Interviewer: What surface of the target does the binder cover?

Designer: It covers the N-terminal tail, a strand near the C-terminus and neighbouring helices of an Sm domain-containing protein from Debaryomycetaceae. Nothing here is measured: both structures and effects on binding are computed predictions.

Interviewer: The target sequence is: MTGLSPESLISAQMHVTITDCRNFDGILTAIDPFGNLLLSETYEISKDKFDDSKVHQRKIGLVSIPRSTIKSIKVDKRTHERIFKS

The starting nanobody, numbered sequentially along its chain, is: QVQLVESGGSLVQPGGSLRLSCAASGRTSSIAVVGWFRQAPGKEREFVAAITLIWDTTNYADSAKGRFTLSRDNTKNTVYLQMNSLKPDDTAVYYCAASDFLNNDLGPEDYDYWGQGTQVTVSS

Predicted structure:
Amino acid sequence: MTGLSPESLISAQMHVTITDCRNFDGILTAIDPFGNLLLSETYEISKDKFDDSKVHQRKIGLVSIPRSTIKSIKVDKRTHERIFKS
Amino acid sequence: QVQLVESGGSLVQPGGSLRLSCAASGRTSSIAVVGWFRQAPGKEREFVAAITLIWDTTNYADSAKGRFTLSRDNTKNTVYLQMNSLKPDDTAVYYCAASDFLNNDLGPEDYDYWGQGTQVTVSS
């Protein structure tokens, strides 16, 4: 089934989980021909070892996420409304 | 504007396999995720599995993991649910649903388009 074009998501804030369960929050800047993602203004998000309700953010900046490592991608509800309500 | 039609439901023996199809028609270019839900008599509709249409990221309910596999065919505008090792507890009407919200962890309230359902019955 063919649906939403990936190009429509350029500039969207995204939450990406990769196969080793690391989480990244960043802005989709580009998609290469193999489907790898270039995120800008990216933070790695992790849980505190001692307080599961607390999260840590580590600024990474620009990151390329290989297509084969992508486990999950989510766009938050606010970003979804901006993209699809226009 | 989007119509979804499920097919492939039937009566099978425990341990058997079925492949369900969800065919989409209409203005499908905004669809970001397709999900499968099921409803047994007297129970609430429950999540089975979902696949995103851009990056093919999948999410499976615990009851489906290891037994069910999502795939899609872009030439036929169809998503498949391959169901293996079927159990009597899998007996239900299976619904496919679609949303423009790119998230494979949505509840049923966030799906805008629904099929009519296809009956799967697992009994000896």

What does Asp110Glu do in the nanobody's CDR3?

Designer: It is predicted to weaken binding. Asp110 only grazes the target's Lys77, yet with glutamate the nanobody has no reliable placement. So faint a contact doesn't explain the loss.

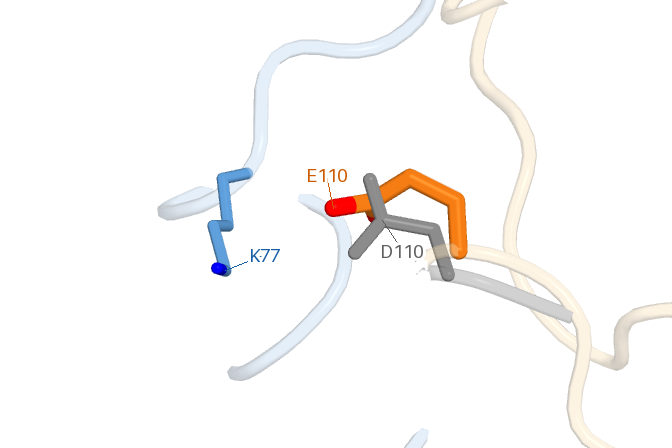
Asp110Glu overlaid on the earlier pose near target Lys77, with the old side chain gray, the new orange and target residues blue. Each close-up shows one of several predicted models, with close polar atoms joined by dashes; the text follows the consensus of the predictions, so the two can differ.

Interviewer: And Phe101Leu, in the same loop?

Designer: Predicted binding is essentially unchanged. The ring lies against target Val75, Asp76, Lys77 and His80, while leucine keeps only His80, so the wider contact seems dispensable. Phe101 stays.

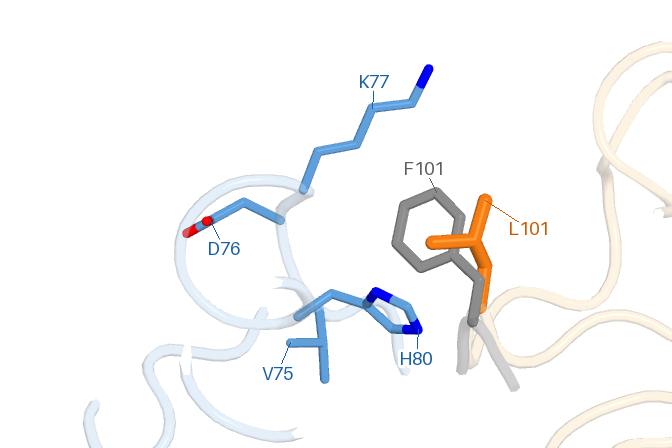
Phe101Leu with target Val75, Asp76, Lys77 and His80.

Interviewer: What about Trp55Leu in CDR2 with Asn103Asp in CDR3?

Designer: Together they are predicted to strengthen binding, giving the best design so far. Leu55 retains target Leu37 and Ile73 but trades side-chain packing on Leu9 and Met14 for Gly35 and Arg67. Asp103 adds a salt bridge to target Lys74, which asparagine only rested against. Either mutation could be responsible.

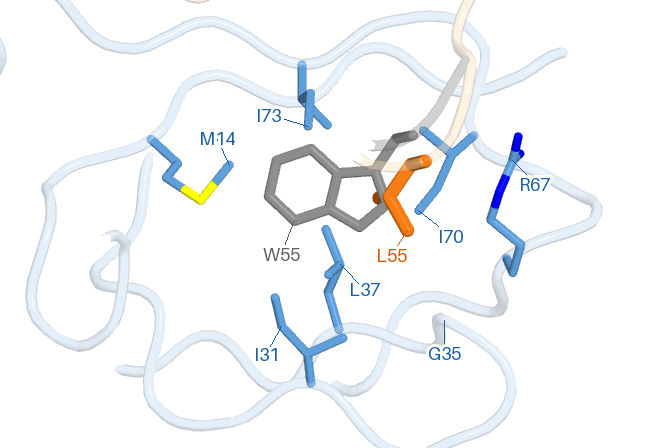
Trp55Leu with target Met14, Gly35, Leu37, Arg67 and Ile73.

Interviewer: How do Ser29Gln and Ile31Trp fare in CDR1?

Designer: The pair is predicted to weaken binding greatly. Both original residues make backbone hydrogen bonds with target Leu4, whereas the variant finds no dependable pose. Larger side chains may crowd the tail, though neither can be blamed alone.

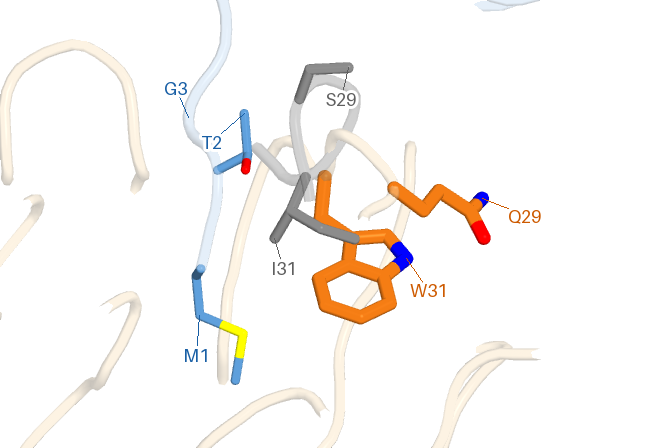
Ser29Gln and Ile31Trp with target Met1, Thr2 and Gly3.

Interviewer: What happens with Thr57Ile in CDR2?

Designer: It is predicted to strengthen binding and is carried forward. Threonine sits against target Lys71 and Ser72; isoleucine reaches Arg67, Ile70 and Ile73. Replacing a hydroxyl with hydrocarbon plausibly suits those two isoleucines. The gain comes despite losing CDR1's backbone bonds to target Leu4.

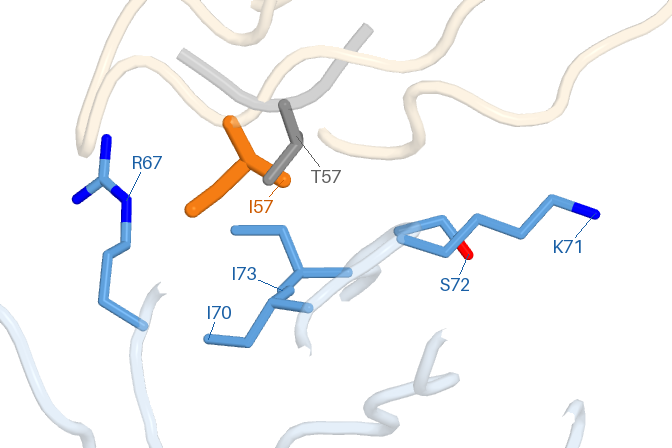
Thr57Ile with target Arg67 and Ile70 through Ile73.

Interviewer: And Asn104Leu in CDR3?

Designer: The prediction hardly moves, so Asn104 remains. Its amide hydrogen-bonds to the backbone of target Lys71 and Ile73, while leucine merely brushes Ser72. CDR1 regains its bonds to target Leu4, which may compensate.

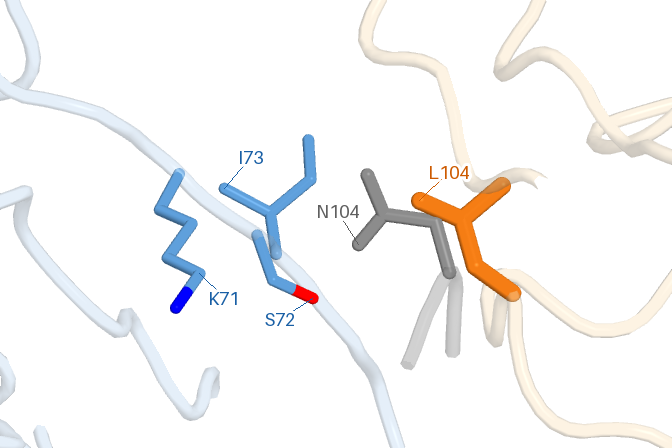
Asn104Leu with target Lys71, Ser72 and Ile73.

Interviewer: What does Phe101Trp do?

Designer: It leaves predicted binding about level and isn't kept. Tryptophan preserves the contacts with target Lys77 and His80 and adds a hydrogen bond to Val75's backbone. Meanwhile, CDR2 loses some packing on the target's N-terminal region and CDR1 gains some.

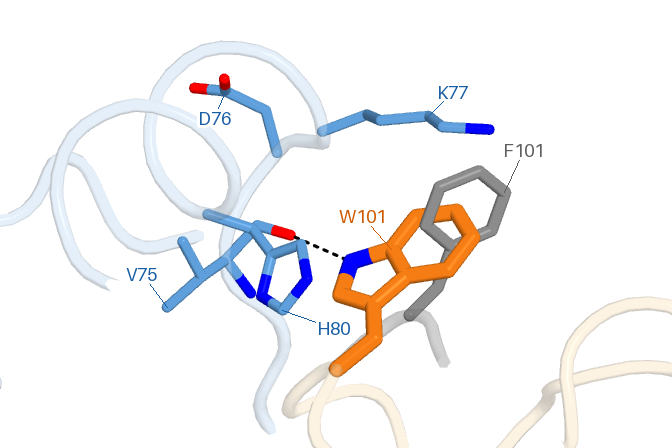
Phe101Trp with target Val75, Lys77 and His80.

Interviewer: How about Ile57Met?

Designer: Binding is predicted to weaken. Of isoleucine's target partners, Arg67, Ile70 and Ile73, methionine holds only Ile70. A flexible, unbranched chain probably fits this patch less snugly, even though it is hydrophobic.

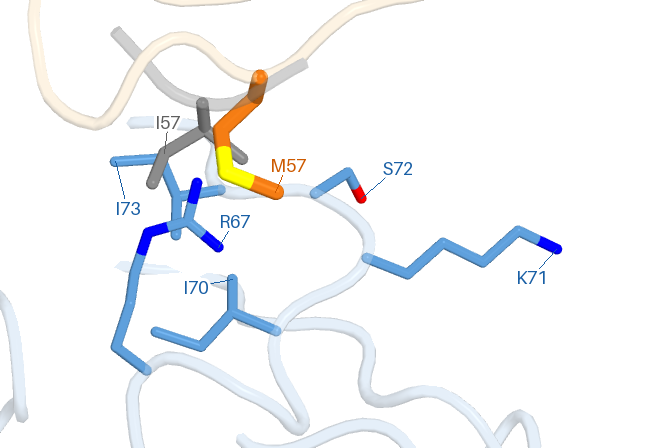
Ile57Met with target Arg67, Ile70 and Ile73.

Interviewer: And Asp105Ser in CDR3?

Designer: No real change is predicted, and Asp105 stays. Although it pairs with target Lys74 in the starting design, in the best design so far it just skims Ser72, as serine does. Its charge appears unnecessary here.

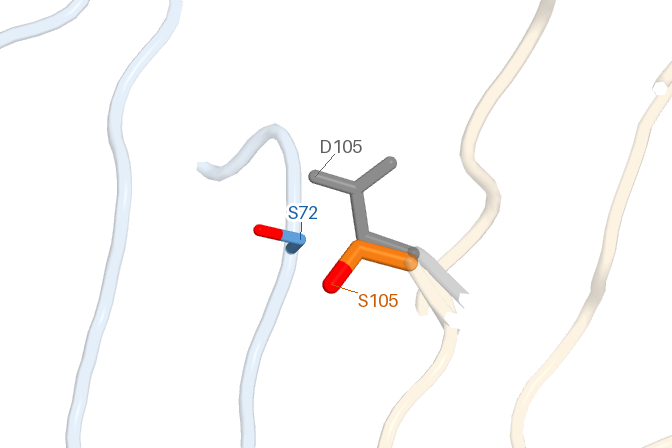
Asp105Ser with target Ser72.

Interviewer: What comes of Leu102Arg, also in CDR3?

Designer: This is predicted to weaken binding sharply. Leucine nestles against target Leu9, Val75 and Phe84 and shares a backbone hydrogen bond with Val75. With arginine, no convincing pose emerges, probably because a long, charged side chain suits those oily neighbours poorly.

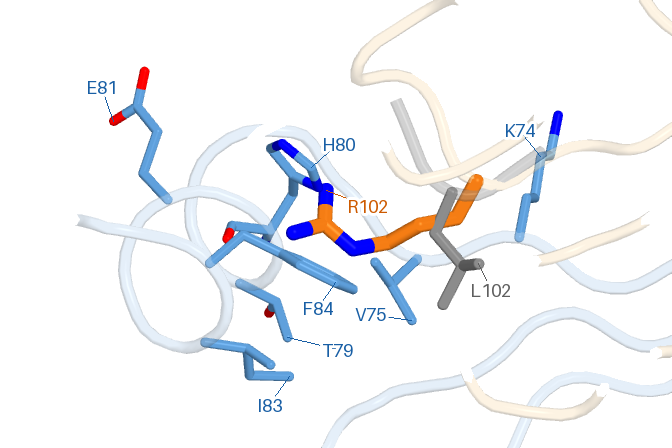
Leu102Arg overlaid on the earlier pose, with target Val75, His80 and Phe84.

Interviewer: What about Leu55Phe with Phe101Ile?

Designer: The combination is predicted to weaken binding. Phe55 keeps target Leu9 and reaches Ile31, Leu37 and Ile73, but gives up Pro6 and the backbone hydrogen bond to Arg67. Ile101 loses target His80 and scarcely meets Val75 and Lys77. Either loss could outweigh the added packing.

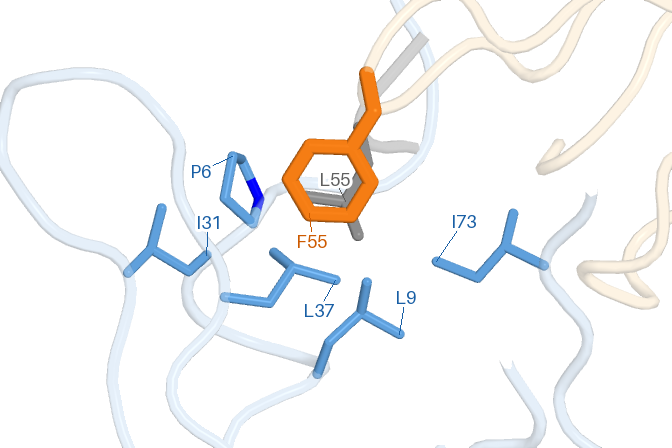
Leu55Phe with target Pro6, Leu9, Ile31, Leu37 and Ile73.

Interviewer: And Ser29Asp with Leu102Asn?

Designer: These are predicted to weaken binding severely, leaving no trustworthy pose. Ser29 has only glancing contact with target Met1 and Phe84, whereas Leu102 sits in the hydrophobic cluster. A polar residue at 102 is the likelier cause, given the arginine result, but Asp29 may contribute.

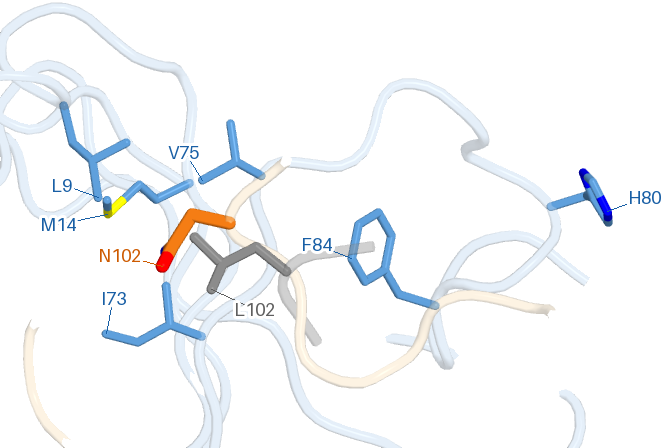
Leu102Asn with target Leu9, Val75 and Phe84.

Interviewer: How do Ile57Leu and Asp103Asn compare?

Designer: They are predicted to weaken binding. Leu57 keeps target Ile70 and Ile73 but swaps Arg67 for Ser72. Position 103 lies against target Lys74 either way, though asparagine lacks the complementary charge. Shape and charge change together, so their effects can't be separated.

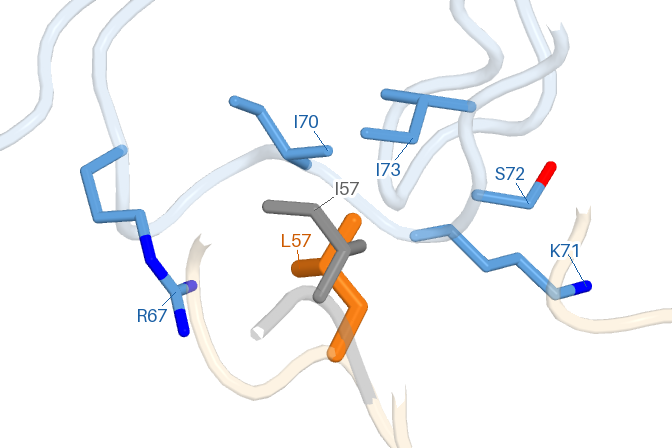
Ile57Leu with target Arg67, Ile70, Ser72 and Ile73.

Interviewer: What does Asp56Lys do in CDR2?

Designer: Predicted binding holds steady, and the mutation is set aside. Both residues hydrogen-bond to target Arg67 through their own backbone, which may be why reversing the charge matters so little.

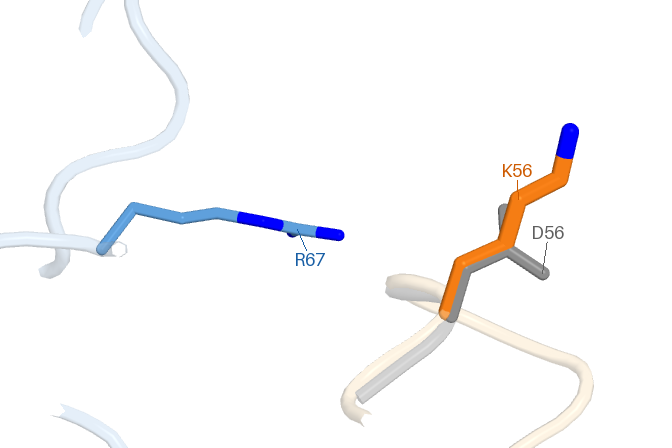
Asp56Lys with target Arg67.

Interviewer: And Ala32Leu in CDR1?

Designer: This variant is predicted to strengthen binding and becomes the best design so far. Alanine touches target Phe84; leucine keeps that contact and extends to Thr2, plausibly filling space between helix and tail. The nanobody's Thr28 also gains a hydrogen bond to target Met1's backbone.

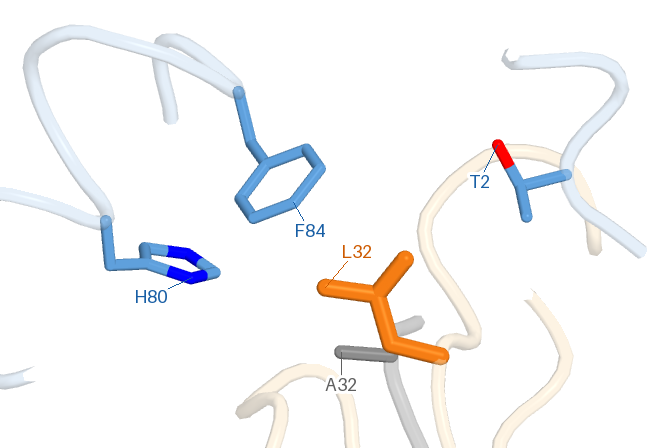
Ala32Leu with target Thr2, His80 and Phe84.

Interviewer: What about Val33Thr in CDR1 with Ile54Val in CDR2?

Designer: Little difference is predicted, and neither is adopted. Position 33 makes no consistent target contact with either residue. Ile54 spans target Leu4, Ser5, Pro6 and Leu9, while the shorter valine keeps only Leu9. New contacts elsewhere, including nanobody Leu55 against target Leu37, may offset that.

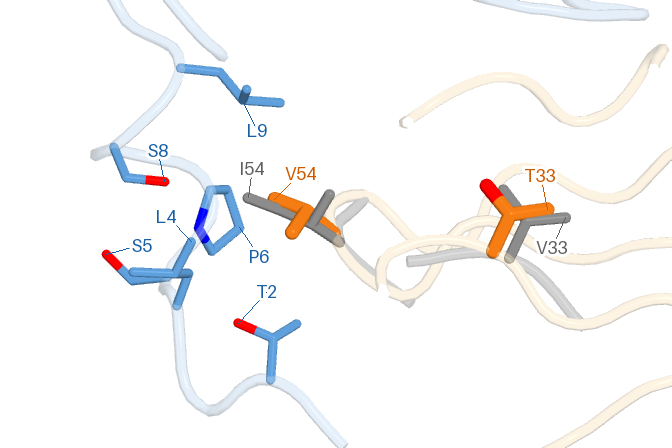
Val33Thr and Ile54Val with target Leu4, Ser5, Pro6 and Leu9.

Interviewer: And Thr52Ser with Thr58Asp, both in CDR2?

Designer: They are predicted to weaken binding substantially. Lacking threonine's methyl group, Ser52 hardly reaches target Ile73, and the nanobody's Ile54 loses target Leu4. Position 58 grazes target Ile70 and Lys71 before and after. These modest shifts don't fully explain so large a drop.

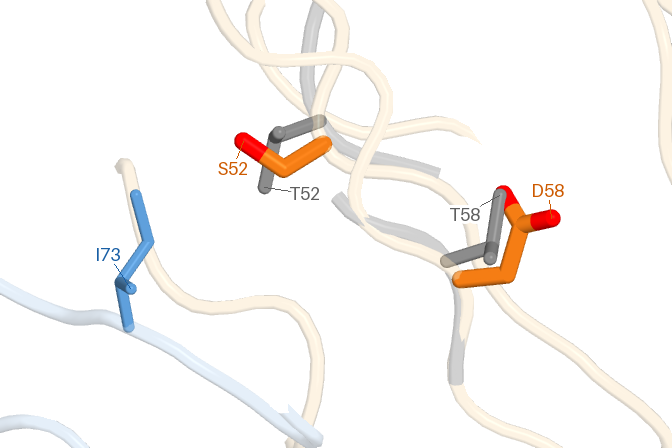
Thr52Ser and Thr58Asp with target Ile73.

Interviewer: Which design is best overall?

Designer: The one carrying Ala32Leu, Trp55Leu, Thr57Ile and Asn103Asp. It is predicted to bind far more strongly than the start, with moderate confidence in the modelled interface.

Its sequence is: QVQLVESGGSLVQPGGSLRLSCAASGRTSSILVVGWFRQAPGKEREFVAAITLILDITNYADSAKGRFTLSRDNTKNTVYLQMNSLKPDDTAVYYCAASDFLDNDLGPEDYDYWGQGTQVTVSS

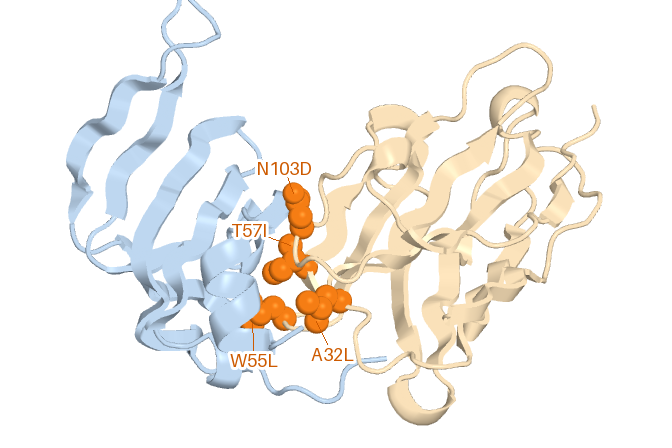
The final complex, with the target pale blue, the nanobody pale orange and side chains differing from the start as orange spheres.

Interviewer: So what does this target want from a binder?

Designer: The predictions favor well-fitted aliphatic side chains: isoleucine at nanobody position 57 against target Arg67, Ile70 and Ile73; leucine at 102 against Leu9, Val75 and Phe84; and leucine at 32 between Thr2 and Phe84. Leucine at 55, beside target Pro6 and Leu9, and aspartate at 103, beside Lys74, are supported as a pair. Backbone hydrogen bonds to target Met1, Arg67 and Val75 surround this packing.

Nanobody positions 56, 104 and 105 tolerate the substitutions tried, and 101 accepts leucine or tryptophan. The predictions argue against charged or polar residues at 102, methionine at 57, glutamate at 110, enlarging 29 and 31 together, and pairing serine at 52 with aspartate at 58.